# A Minibinder for a Bacterial Helix-Turn-Helix Domain

The target is a helix-turn-helix domain-containing protein from Thermodesulfobacteriota; the sequence used here may be only one domain of it. Helix-turn-helix folds are best known for binding DNA.

Target sequence: MDKVSIGEQKLLGMLRAAGQPKKASYNPSEVVAILGICPRTFWTMVGDYEPDPDSGQPLNPATLDSYMLRRSRRVRHDELAAYLERNNTYQRNNAIDPRQMALF

The site considered here combines helix, strand and loop. The helices supply P39, R40, W43, T44, V46, G47 and D48; the strands supply M68 and R73; C38 and R71 lie in loops. It therefore offers a binder two broad kinds of chemistry: the positive charge of three arginines, and the less polar surfaces of W43, P39 and M68.

The binder is a minibinder of 83 residues.

Starting sequence: MLSEKEKEVLEFLKKYGGSFEKIGKKLDEKAEKLKKEYGEEEAKEFLEELKSTFENLYEKVDDDDQIQNLIQFAISVLDENIQ

Folding the sequences together gives this model.
């Protein structure tokens, strides 16, 4: 019916590949496994997160919004999808290269 | 109540807590100095004790999200250096 975002599509694929069920939120070990990062990187991403008060988007797109549930850090499913959307490497890396364009 | 070791690591985090990169660099450098001075096995024992101090501190800091994140980061750095 409604088209899911590229970020959501990627996240669902990564969850299937990992054998991980879709959940409302994920703990640090789950996020580390889903994104293929190390724990040091994960804690830096959540620690560096700062939203732009005007747009509500993170100032650094490579960071993750998160919240504490009791004493456990959680990252929402929709935040992981948004992270993957903000950081779509294919779109960024396959933009027209000005050096190549200048040759022609 | 914080032990003396726990007070020392908390002061370290407060001193450098504006920069995850600096905390990571300081811990990496500490690990390298220990390995060079005392050898790998004794250095690992000290790093395990330091990690335990951070873990104990984590259980005692209750209402400071940034300090809690810095502790978890420090533990992850120490784990890399213990490997």

Structures and binding outcomes alike come from computation; nothing here has been measured. Each variant is compared with the baseline, meaning the best design so far, which at first is the starting design. The modelling does not place that design reliably on the target, so its contacts cannot be described at the outset.

1. The first variant carries the mutation Q72Y, on helix 4 of the binder. It replaces a polar, uncharged side chain with a larger aromatic one. The old residue has no dependable contact to report, because the baseline itself lacks a settled pose. Variant Q72Y -> predicted affinity loss. The starting design remains the baseline. The new tyrosine has no reliable placement either, so the contacts do not explain the result.

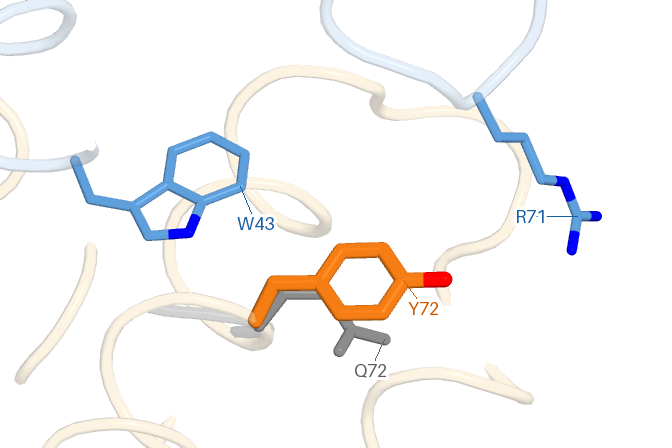
Q72Y, with the old side chain in gray, the new one in orange and target residues W43 and R71 in blue; the old binder is laid onto the new pose. The close-ups each come from a single predicted structure, whose polar contacts are dashed; some don't hold up in repeat predictions, and the text doesn't count them.

2. The next mutation is D28E, on helix 2. Both side chains are acidic, and glutamate is longer by one carbon. As before, the baseline gives no trustworthy contact for the original aspartate. D28E on the target: probable impairment. The baseline is unchanged. Charge is conserved, so charge alone cannot account for the predicted loss, and without a dependable pose the cause stays open.

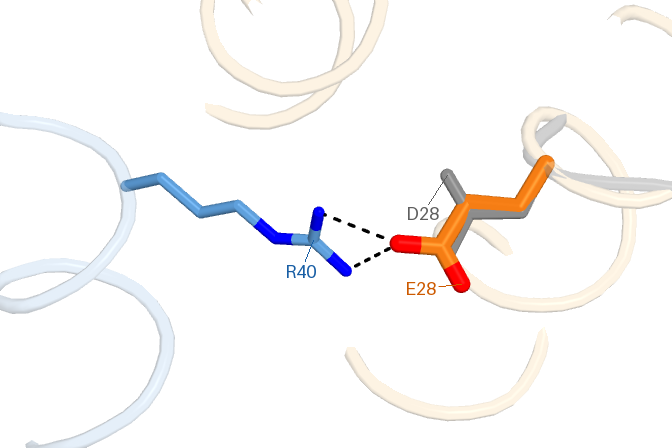
D28E near target residue R40, with the old binder laid onto the new pose.

3. V77Q, on helix 4, exchanges a compact hydrophobic residue for a longer polar one. The contacts of V77 in the baseline are also unresolved. Scoring V77Q suggests poorer binding to the target, and the starting design is kept. The variant still has no reliable pose. The loss of hydrophobic character may matter, but no modelled contact confirms it.

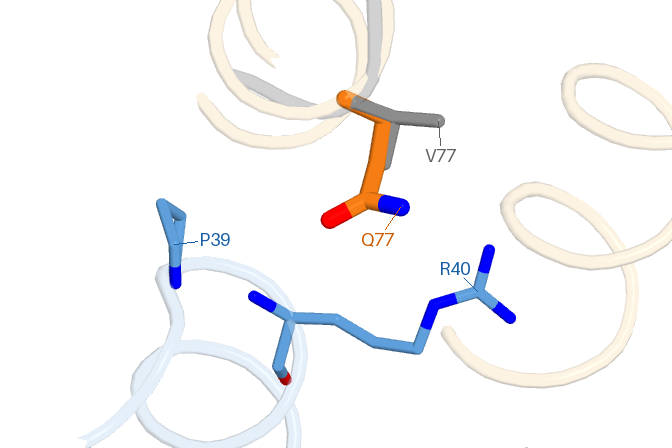
V77Q near target residues P39 and R40, with the old binder laid onto the new pose.

4. S76A, again on helix 4, removes a hydroxyl group and leaves a small nonpolar side chain. The serine has no dependable contact in the baseline. Variant S76A -> predicted affinity gain. It becomes the new baseline. The model now places A76 against P39 of the target. A plausible inference is that a small nonpolar residue suits the nonpolar proline better than a hydroxyl does.

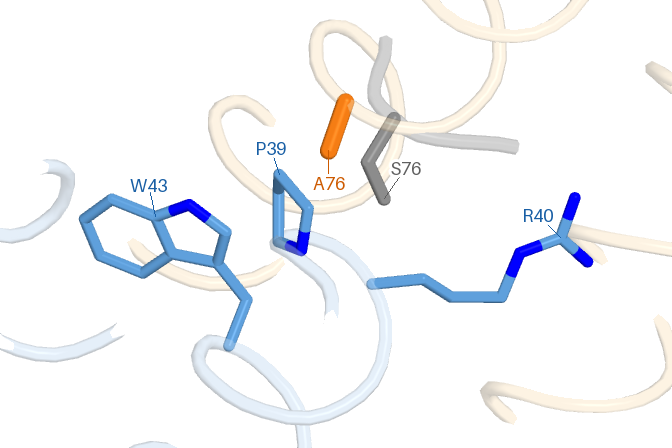
S76A near target residues P39, R40 and W43.

5. A76L tests a larger hydrophobic residue at the same position. In the baseline, A76 rests against P39. A76L on the target: probable impairment, and a large one. The baseline keeps its alanine. The leucine has no reliable placement, and the contact with P39 can no longer be counted on. Since both residues are nonpolar, the likely difficulty is size.

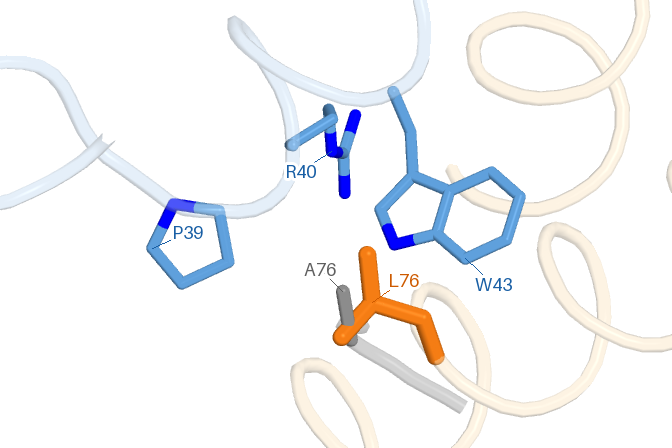
A76L near target residues P39, R40 and W43.

6. E80D shortens an acidic side chain near the end of helix 4. In the baseline, E80 lies against the target's R40 and forms a salt bridge with it. Scoring E80D suggests poorer binding to the target, so E80 stays. No dependable contact remains for the aspartate. The negative charge is still present, which suggests that the shorter side chain serves R40 less well.

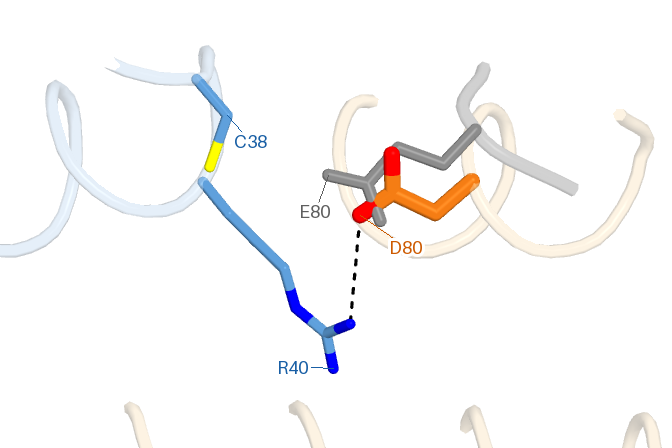
E80D near target residues C38 and R40.

7. G24D places an acidic side chain on helix 2 where there was only a glycine. In the baseline, G24 comes just within reach of R40. Variant G24D -> predicted affinity loss, by a wide margin. The baseline stands. A negative charge near an arginine might look promising on paper, yet the variant has no reliable pose, and the contacts do not show why it fares so badly.

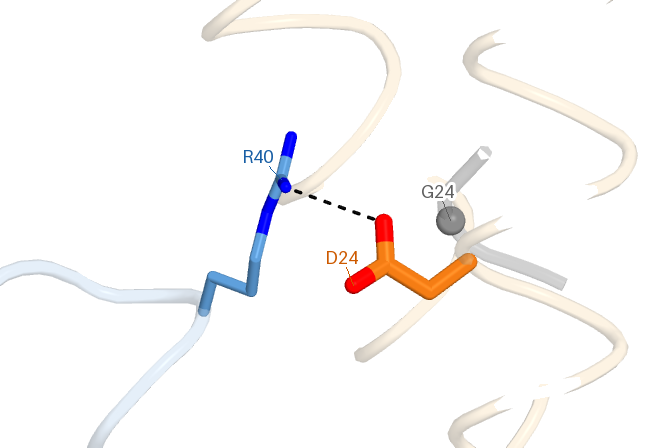
G24D near target residue R40.

8. N69D, on helix 4, turns a neutral amide into an acid of similar size. In the baseline, N69 makes only light contact with W43, V46, G47 and R73 of the target. N69D on the target: probable wash. The baseline is retained. D69 now packs against W43 and forms a salt bridge with R73, while A76 gains contact with R40. At the same time, the binder's D65 loses its own salt bridge with R73. The likely reading is that one acid replaces another as the partner of the same arginine, with little net benefit.

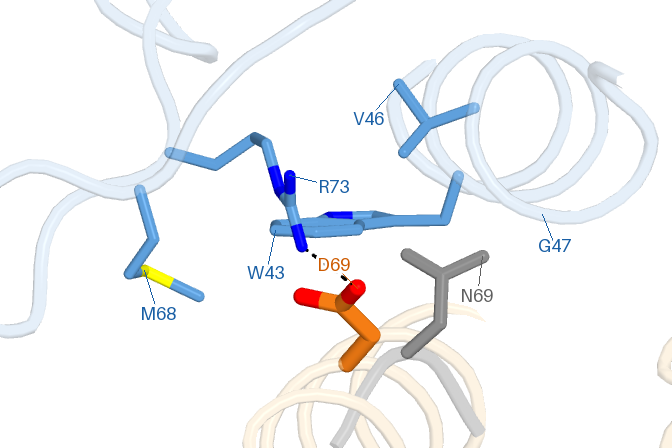
N69D near target residues W43, V46, G47, M68 and R73.

9. The double variant N69E/A76L changes two positions on helix 4. Before the change, N69 lightly touches W43, V46, G47 and R73, and A76 packs against P39. Scoring N69E/A76L suggests poorer binding to the target, and the baseline does not move. Neither new side chain has a dependable contact. A76L is already predicted to be harmful by itself, so it may contribute here, but the effect of N69E cannot be separated from it.

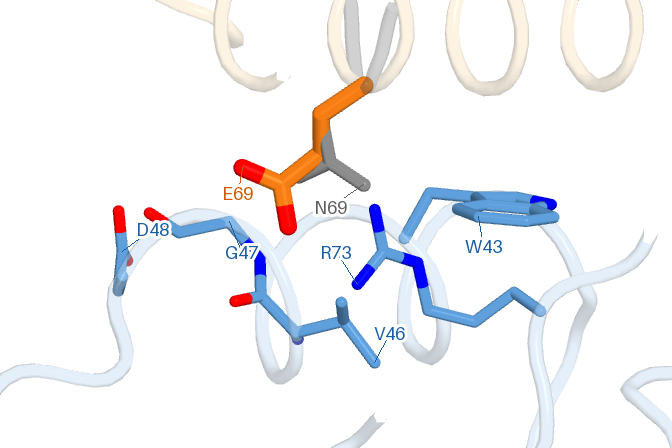
N69E near target residues W43, V46, G47, D48 and R73, with the variant laid onto the earlier design's pose.

10. Q68F, on helix 4, replaces a polar side chain with a large aromatic one. In the baseline, Q68 has no lasting contact with the target. Variant Q68F -> predicted affinity gain. It is carried forward as the new baseline. The binder's F68 packs against M68 and R71 of the target. A hydrophobic aromatic ring is a reasonable partner for the methionine, and this probably accounts for at least part of the gain.

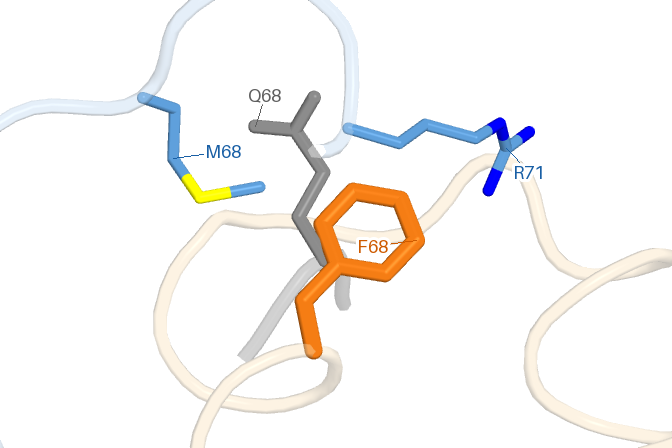
Q68F near target residues M68 and R71.

11. D28Y returns to helix 2 and replaces an acid with a bulky aromatic residue. The baseline now shows D28 in a salt bridge with R40. D28Y on the target: probable impairment, again large. D28 is kept. Y28 only grazes R40. Elsewhere, N69 gains packing against G47, while the binder's F73 loses its packing against W43. Loss of the negative charge opposite R40 is the likeliest contributor.

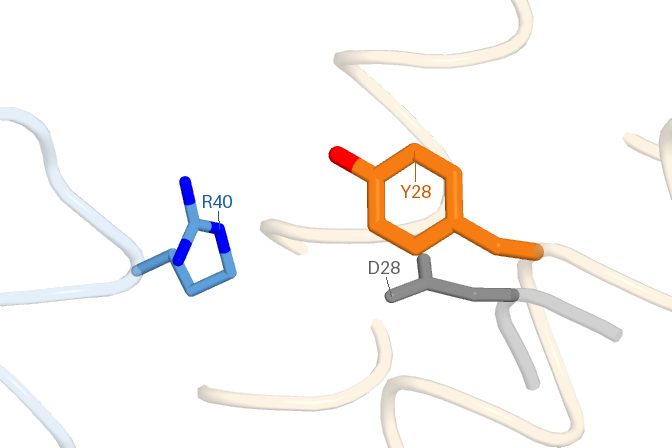
D28Y near target residue R40.

12. F68N/A76E alters two helix 4 positions together. In the baseline, F68 packs against the target's M68 and R71, and A76 against P39. Scoring F68N/A76E suggests poorer binding to the target, by a large margin, so both original residues remain. Neither N68 nor E76 has a reliable contact. The pair replaces two nonpolar side chains with polar ones, which may be why it fails, but the loss cannot be divided between them.

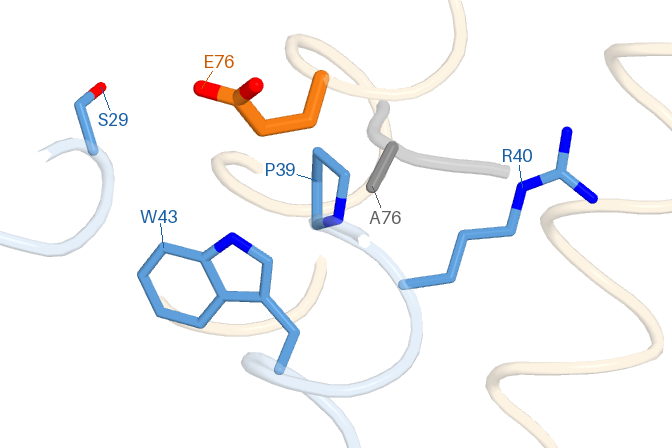
A76E, from the double variant, near target residues S29, P39, R40 and W43.

13. D28L/E29Q changes neighboring residues on helix 2, removing a negative charge from each. D28 holds its salt bridge with R40 in the baseline, whereas E29 has no steady contact with the target. Variant D28L/E29Q -> predicted affinity loss. The baseline is unaltered. L28 touches R40 only lightly, and Q29 is as detached as E29 was. The missing salt bridge at position 28 is a plausible cause, although the pair does not isolate it.

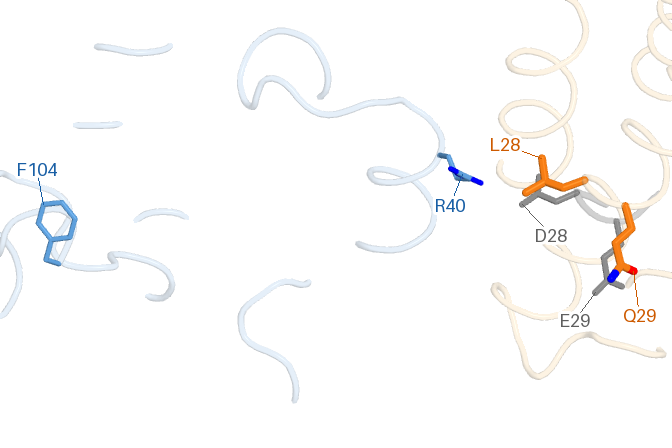
D28L/E29Q near target residues R40 and F104.

14. E29V/V77Y joins a helix 2 mutation to one on helix 4. E29 has no steady target contact in the baseline, while V77 packs against R40. E29V/V77Y on the target: probable impairment, and a large one. The baseline holds. Neither new residue has a dependable contact. The bulk of tyrosine in place of valine may disturb the packing on R40, but E29V changes at the same time, so the blame cannot be assigned.

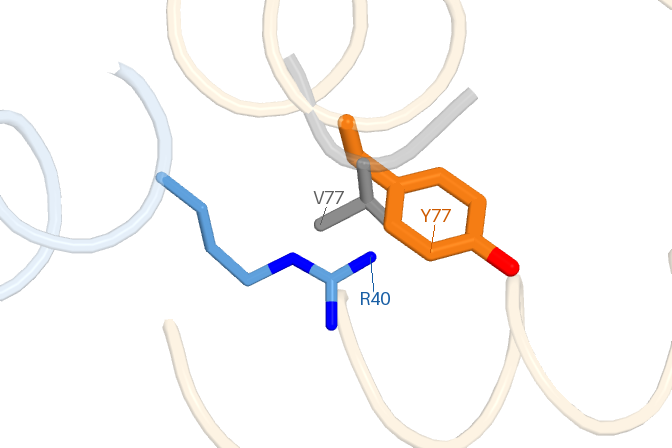
V77Y, from the double variant, near target residue R40.

15. F20L, on helix 2, replaces an aromatic residue with a smaller hydrophobic one. F20 packs against G47 in the baseline. Scoring F20L suggests better binding to the target, and the variant becomes the new baseline. L20 keeps the contact with G47 and adds one with T44. Elsewhere, the binder's D63 gains a salt bridge with R71. The smaller side chain probably suits this surface while remaining hydrophobic, though the new salt bridge may also contribute.

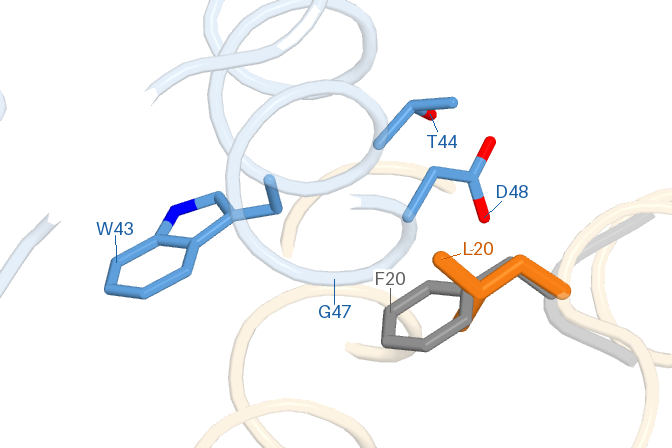
F20L near target residues W43, T44, G47 and D48.

16. F68H keeps an aromatic ring at position 68 but makes it smaller and more polar. In the baseline, F68 packs against M68 and R71 of the target. Variant F68H -> predicted affinity loss, and a large one. The phenylalanine stays. H68 makes only slight contact with the same two residues. Aromaticity alone appears not to be enough; the position probably needs phenylalanine's hydrophobic character as well.

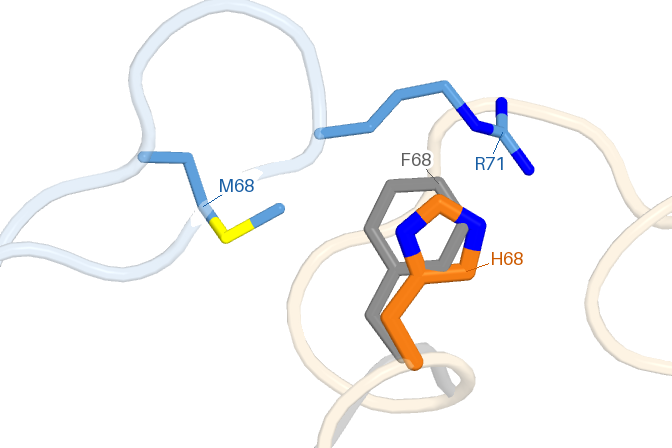
F68H near target residues M68 and R71.

17. E48R/Q66K introduces two positively charged residues, on helix 3 and helix 4 respectively. Neither E48 nor Q66 has a steady contact with the target in the baseline. E48R/Q66K on the target: probable improvement. The variant becomes the new baseline. R48 and K66 do not settle against the target either, and N69 loses its packing against W43. The contacts therefore do not explain the gain, and the two mutations cannot be credited separately.

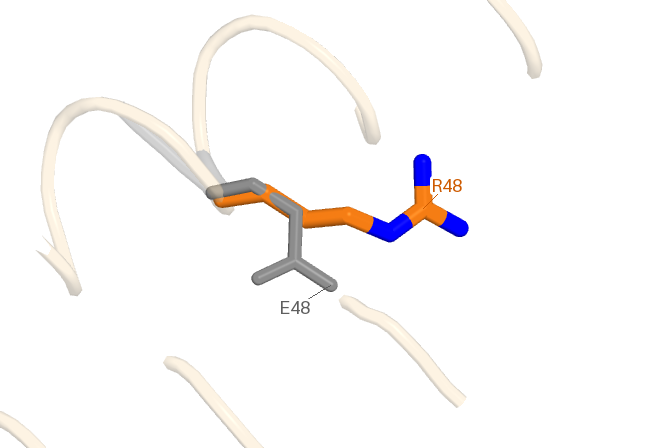
E48R, from the double variant, with no target residue close enough to be drawn.

This last variant is the best design overall. It combines F20L, E48R, Q66K, Q68F and S76A, and is predicted to bind far better than the starting design.

Final sequence: MLSEKEKEVLEFLKKYGGSLEKIGKKLDEKAEKLKKEYGEEEAKEFLRELKSTFENLYEKVDDDDKIFNLIQFAIAVLDENIQ

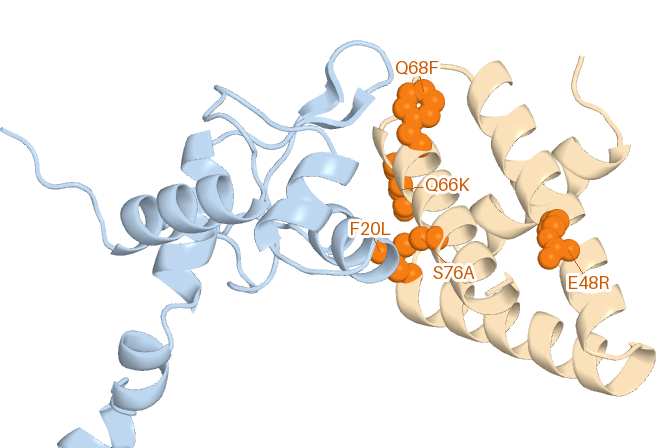
The whole final complex, with the target in pale blue, the binder in pale orange and the side chains that differ from the start as orange spheres.

The final interface is modelled with confidence. Around R40, D28 and E80 form salt bridges, while F73, A76 and V77 pack nearby. A76 also meets P39, and Q72 and F73 pack against W43. The side chain of N69 makes a hydrogen bond to the backbone of W43. L20 covers T44 and G47. Toward the loop and strand, F68 packs against M68 and R71, D63 pairs with R71, and D65 pairs with R73. Y58 and V61 each make a backbone hydrogen bond to R71, and the side chain of Y58 also bonds to the backbone of R71.

What does this target want from a binder? The predictions favor acids placed to meet its arginines, with nonpolar side chains of the right size between them. Position 28 favors aspartate: glutamate and tyrosine are both predicted to be worse, as is leucine when paired with E29Q. Position 80 favors glutamate over the shorter aspartate. Acidity is not a universal remedy, however, since G24D is predicted to be strongly harmful, and N69D brings no net gain despite a new salt bridge.

Among the nonpolar positions, 76 favors alanine. Serine and leucine fare worse, and glutamate fails in a pair that does not isolate it. Position 68 favors phenylalanine over glutamine and histidine, while asparagine has been tried only alongside A76E. Position 20 favors leucine over phenylalanine. Valine at 77 is preferred to glutamine and probably to tyrosine, though the latter comes with E29V. At 72, glutamine is favored over tyrosine.

The predictions therefore advise against adding bulk at 76, polarity at 68, or a substitute for the acid at 28. Position 69 tolerates aspartate, but glutamate there is untested by itself. D63, D65, Y58, V61 and F73 appear in the final interface without having been varied, so their importance is inferred from contacts alone. The benefit of E48R/Q66K is a reminder that a predicted gain can arise without any visible contact to explain it.